Mutating a minibinder against a STAS/SEC14 domain-containing protein

Target, a STAS/SEC14 domain-containing protein from Hymenobacteraceae: MEDKQQLNLNISTEPHPAHFSSEGVSTRLTSNRAEATYMKLYSTSFVEITLDVHNQLLLVNWLRPVLSDEYRKGIEETGRVLLAQSLEKLLVNNQRMGVLTVDDQGWLAKISVEVISKSNLKQLAIVSSTDVLQQITNEVLDKKVKDETPYFDTQYFISEEDALEWLIMPLLPRRYWWEQ

Starting binder, 65 residues: MTPEERARLIAFLRQLKGIALRNLRENGPDDFSPEDKERFRRQQERVIREIDEMIEALEREERAE

In silico complex, binder last:
């Protein structure tokens, strides 16, 4: 039961050695529908938190490998904004963040329960490396994670563009590669 | 846990370890101070030990089956 922390160890610490051109995708998003709809709410050398005002979508982009205190600060700011703005949609790009300790993952699980239970969050998109997504598509592990987080829908992507499509157009069928 | 699920989890843990090892070889982000580079190195070494312990535990379960 409480071992959900181990099954969730990828939510915010998913490794990212492989390419994901998150900067390219972010630039593309800004070009695609941007017209001054983004507000940069928190910006450091290690994380950027941006609000897409039009879509009411919170974007969290981890920019490099992080220390534990940097990780926890960025997560706390994400939670604060999520609650303060009553947002329903969150995208977290973990492609560059690196791997954190078990203690940090356990801390994340605890804080996530507290924050999410008070929030309006409905959809969480996690953008990660290809290797991590292939392993997450393990049918049994995926089912156990979904059974233990029924109050919102979490989906994993290797492409930020695909994640945004899912978040902006939630009526689309699930067409993610791990479902095949 | 099925044998297939265990094997996939072990493979995932090995990929995570590979990333932590690369972080050690690259000596952390360029914008880290020398002090923060040392903290980061110690953090990644701890991650590697934790991953090794998880893999060892899973492999013991496999042998017990």

The site combined nonpolar target residues, including Pro65, Leu67, Val99 and Val132, with charged ones such as Arg64, Asp69 and Asp103. The binder met it with two helices and their connecting loop. All structures were computed rather than measured, so every effect on binding is a prediction. Each candidate was made from the incumbent, the best design so far, and compared with it.

Candidate 1. F12Y improved predicted binding. In the binder's first helix, Phe12 had rested against target Asn10, Val132 and Gln135, whereas Tyr12 met target Thr137 in a shifted pose. Binder Gln43 gained contact with target Thr101, although other contacts went, including the salt bridge from binder Arg46 to target Asp103. A hydroxyl on the ring may have suited this partly polar surface, but the shift blurred the cause. This became the incumbent.

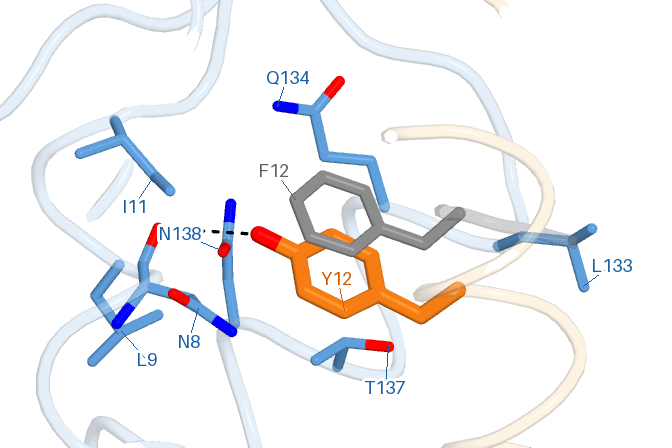
F12Y near target Leu133, Gln134 and Thr137, with the old side chain gray, the new one orange and target residues blue. In every panel, a dashed line is a polar contact in that particular model; a bond that most other predictions lack is treated as absent in the text.

Candidate 2. With L16Q, predicted binding was reduced. Leu16, in the first helix, had only grazed target Val99. Glutamine made fuller contact there, and the bridge from binder Arg46 to target Asp103 returned, so the contacts did not explain the decline.

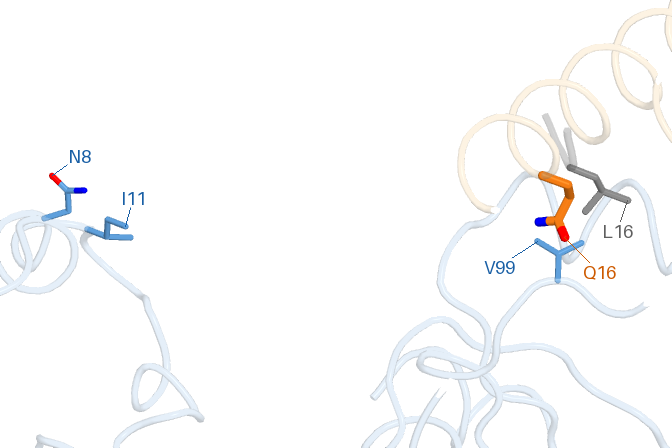
L16Q beside target Asn8, Ile11 and Val99.

Candidate 3. Y12H reduced predicted binding. The pose moved, the ring left target Thr137 for Val132 and Ile136, and binder Glu50 replaced Gln43 against target Thr101. The smaller, more polar histidine may have covered those nonpolar side chains poorly. Tyr12 stayed.

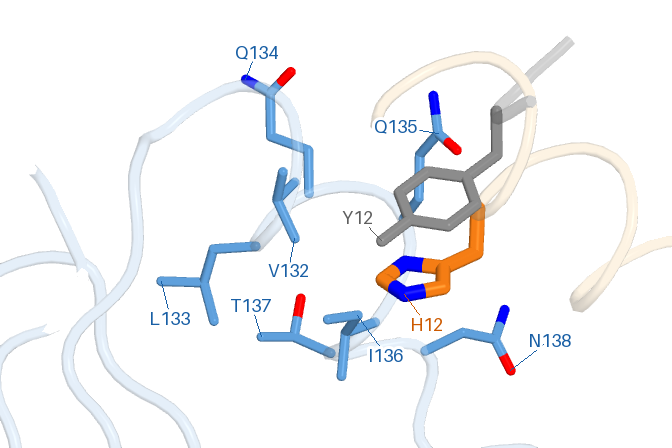
Y12H with target Val132, Ile136 and Thr137.

Candidate 4. Q15F + L16I + F32W + A57S sharply reduced predicted binding. No reliable pose emerged. In the incumbent, Phe32 in the binder's loop had lain against target Arg64 and Leu67, Gln15 and Leu16 had made only glancing contacts, and Ala57 had no steady partner. Tryptophan may have been too bulky, but no mutation could be singled out.

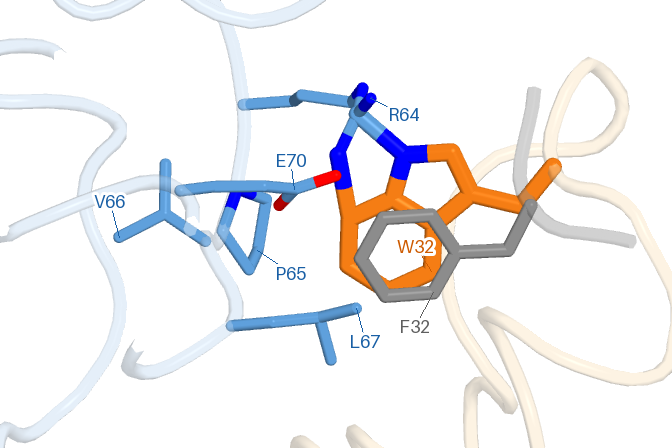
F32W with target Arg64, Pro65, Leu67 and Glu70.

Candidate 5. For Y12A + D36E + R39G + E61A, predicted binding fell steeply. Ala12 met target Ile136 in a shifted pose, Glu36 kept aspartate's contact with target Leu67, and position 61 remained without a steady partner. Gly39 lost arginine's salt bridge to target Asp69 and most of its contact with Leu67. Removing large interface side chains and putting flexible glycine in the second helix were both plausible costs.

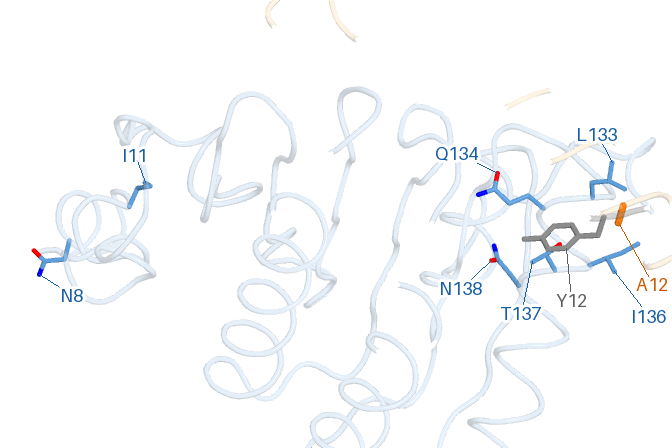
Y12A near target Leu133, Ile136 and Thr137.

Candidate 6. R8V + Y12L + I19Y + E61F also brought a large reduction in predicted binding. As the pose shifted, Val8 lost arginine's faint contact with target Ile136, and Leu12 lay on target Val132 and Ile136 instead of Thr137. Ile19 had rested on target Val99, but Tyr19 merely brushed target Thr130. Phe61 found no steady partner. The first helix probably fitted less well, though the blame could not be divided.

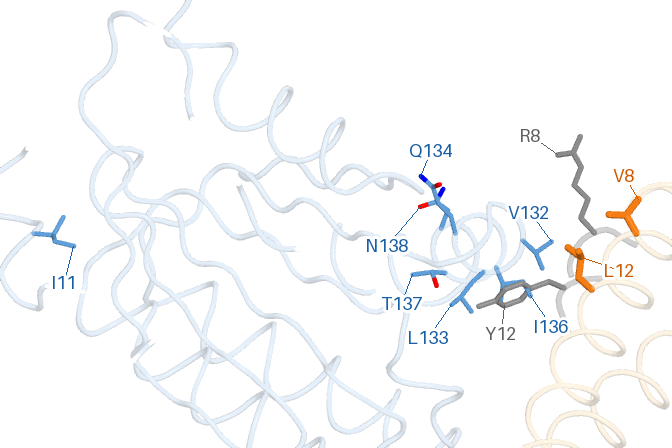
Y12L and R8V near target Val132, Ile136 and Thr137.

Candidate 7. Predicted binding improved with R8L + M54Q. Where Arg8 had skimmed target Ile136, Leu8 settled against both Gln135 and Ile136, consistent with a nonpolar side chain suiting that helical surface. Gln54, in the second helix, lightly touched target Val102, where methionine had made no steady contact. In the shifted pose, binder Tyr12 reached target Thr130 and binder Arg46 again paired with target Asp103. Neither mutation was tested alone, and both were carried forward.

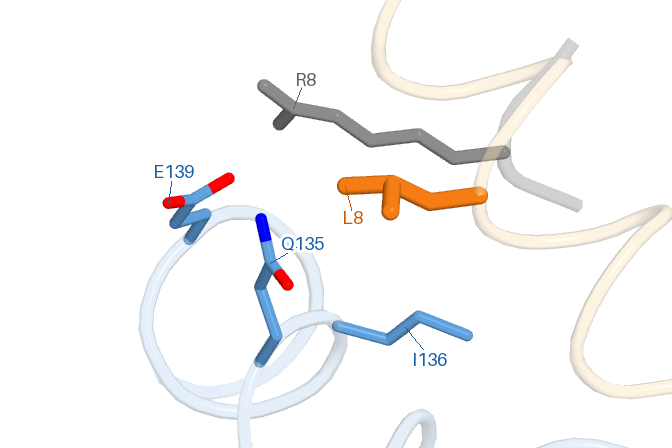
R8L with target Gln135, Ile136 and Glu139.

Candidate 8. I19Q lowered predicted binding. Gln19 kept isoleucine's contact with target Val99 and added a hydrogen bond to target Ser129, while binder Gln15 formed one to target Thr130. These bonds may not have repaid the cost of taking a polar amide out of water and placing it against valine. Ile19 was retained.

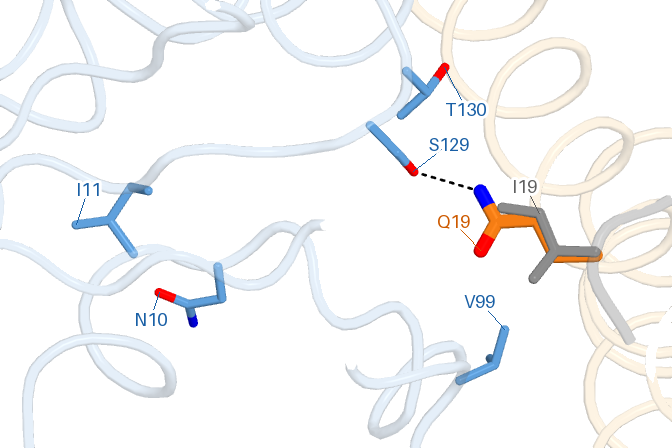
I19Q with target Val99, Ser129 and Thr130.

Candidate 9. V47I improved predicted binding. Val47, in the second helix, had sat against target Val99 and Thr101, and isoleucine reached Leu100 as well. Its extra carbon probably filled space along this largely nonpolar loop, outweighing a lost contact between binder Pro29 and target Pro65. This became the incumbent.

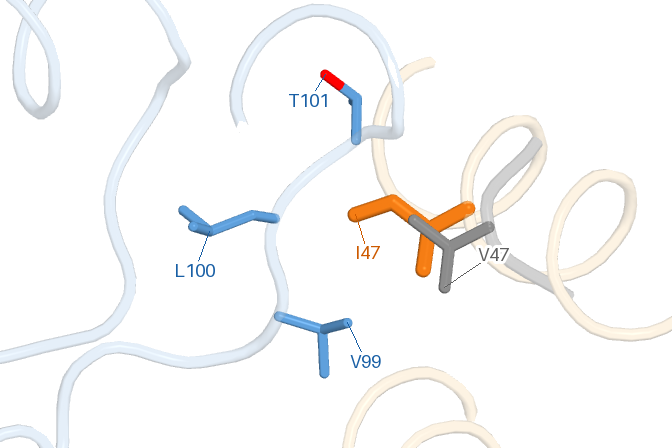
V47I against target Val99, Leu100 and Thr101.

Candidate 10. E5Q left predicted binding essentially unchanged. Near the start of the first helix, Glu5 had grazed target Glu139, Val140 and Lys143, while Gln5 grazed only Glu139. Charge seemed to matter little at so loose a contact, and the incumbent stood.

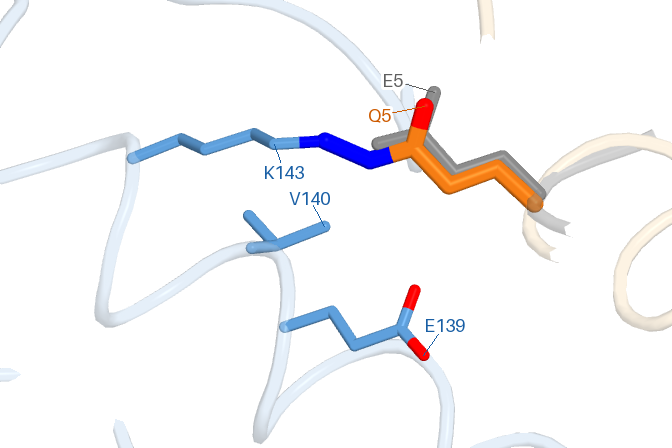
E5Q near target Glu139, Val140 and Lys143.

Candidate 11. L8I + A20P + F40Y + E50L greatly reduced predicted binding. The model could not place this binder with confidence. Leu8 had contacted target Gln135, Ile136 and Glu139, Phe40 had covered target Pro65 and Leu67, and Glu50 had hydrogen-bonded to the backbone of target Val102, which a leucine side chain cannot do. Proline may also have disrupted the first helix, where Ala20 had brushed target Val99. Any of these changes could have contributed.

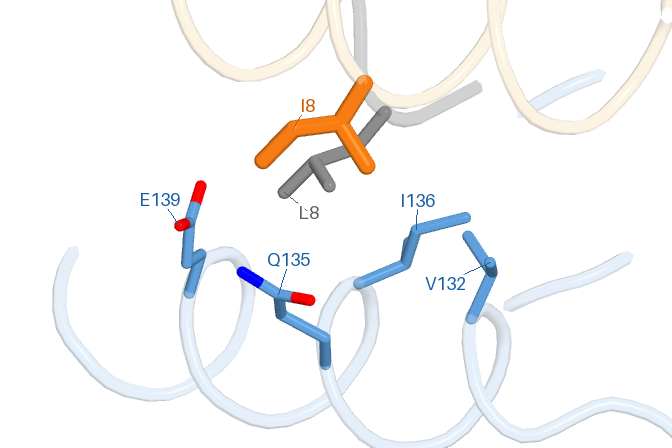
L8I, laid onto the incumbent's pose, with target Val132, Gln135, Ile136 and Glu139.

Candidate 12. Under D31E, predicted binding was reduced. This loop residue kept its salt bridge to target Arg64, but the pose shifted: binder Leu8 lost target Gln135 and Ile136, and binder Tyr12 lost target Thr130. In this setting, the longer side chain may have held the bridge at the expense of distant packing.

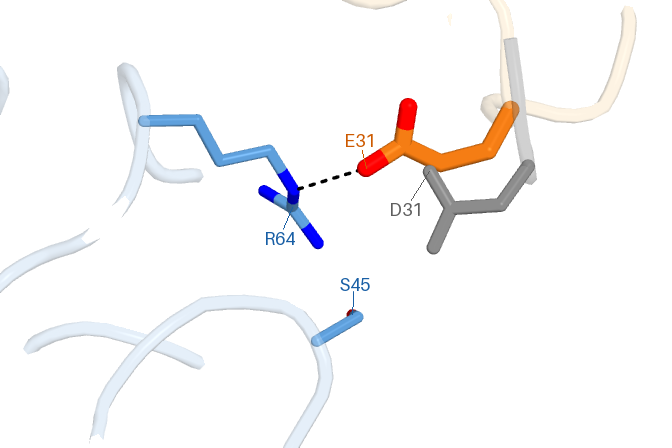
D31E with target Ser45 and Arg64.

Candidate 13. L16Q, on the current incumbent, reduced predicted binding severely. Leu16 now lay properly against target Val99, and with glutamine no dependable pose was found. Losing that nonpolar contact may have mattered in this background.

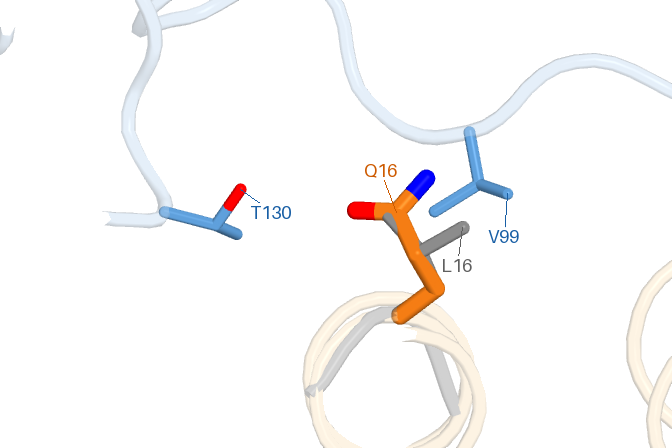
L16Q, laid onto the incumbent's pose, near target Val99 and Thr130.

Candidate 14. E5Q + L16Q + D31E + F32L improved predicted binding. Gln5 made fuller contact with target Glu139, and Gln16 took leucine's place against target Val99. Glu31 kept the bridge to target Arg64 and also nestled against that residue and Ser45, while Leu32 only skimmed target Arg64, Leu67 and Glu70, which phenylalanine had covered. Binder Gln15 traded its hydrogen bond to target Asp131 for one to Thr130 and lost some packing. Individually, on this same incumbent, E5Q had been neutral and L16Q and D31E unfavorable. The smaller Leu32 may have let the loop and helix settle differently, but F32L was never tried alone, so the gain belonged to the combination. All four were kept.

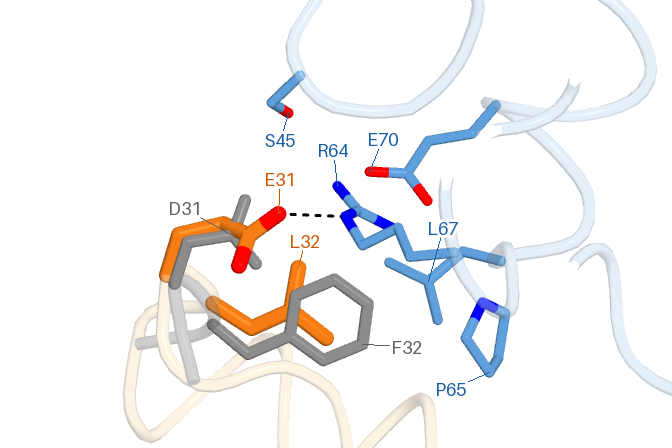
F32L and D31E with target Ser45, Arg64, Leu67 and Glu70.

Candidate 15. Predicted binding was about the same with E4M. Met4, near the binder's amino terminus, leaned on target Glu139, which Glu4 had only brushed. A peripheral contact between methionine and a charged side chain apparently added little, and the mutation was not kept.

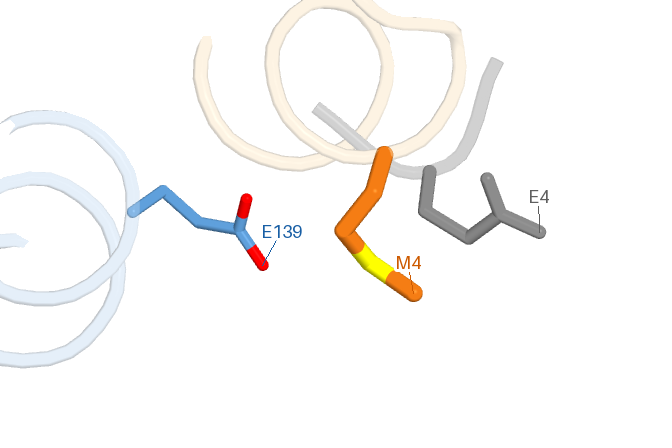
E4M beside target Glu139.

The best design was candidate 14, carrying E5Q + R8L + F12Y + L16Q + D31E + F32L + V47I + M54Q. Its modeled interface was confident, and its predicted binding was greatly improved over the start.

Final binder: MTPEQRALLIAYLRQQKGIALRNLRENGPDELSPEDKERFRRQQERIIREIDEQIEALEREERAE

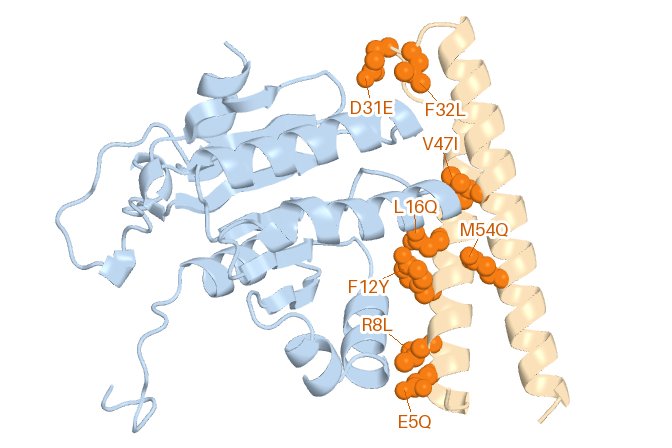
The final complex, with the target pale blue, the binder pale orange and side chains that differ from the start as orange spheres.

Against this target, the predictions favored nonpolar or aromatic side chains on the main patches: binder Tyr12 across target Thr130, Val132, Leu133 and Ile136, binder Ile19 and Ile47 around the target's Val99 loop, and, as part of a pair of mutations, binder Leu8 against target Ile136. Binder Phe40 covered target Pro65 and Leu67, though its contribution was never isolated.

The favored design also held salt bridges from binder Glu31, Arg39 and Arg46 to target Arg64, Asp69 and Asp103, respectively. Binder Gln43 and Glu50 hydrogen-bonded to the target backbone, at Val66 and Ser68 and at Val102, respectively. Single mutations at binder positions 4 and 5 made little difference.

The predictions disfavored histidine at binder position 12 and glutamine at 19, even with its added hydrogen bond. Combinations that removed Tyr12 or put glycine or proline in a helix also fared poorly. Binder Gln16 and Glu31 were disfavored singly and accepted only together, alongside Gln5 and Leu32, so the models supported them only as part of that set.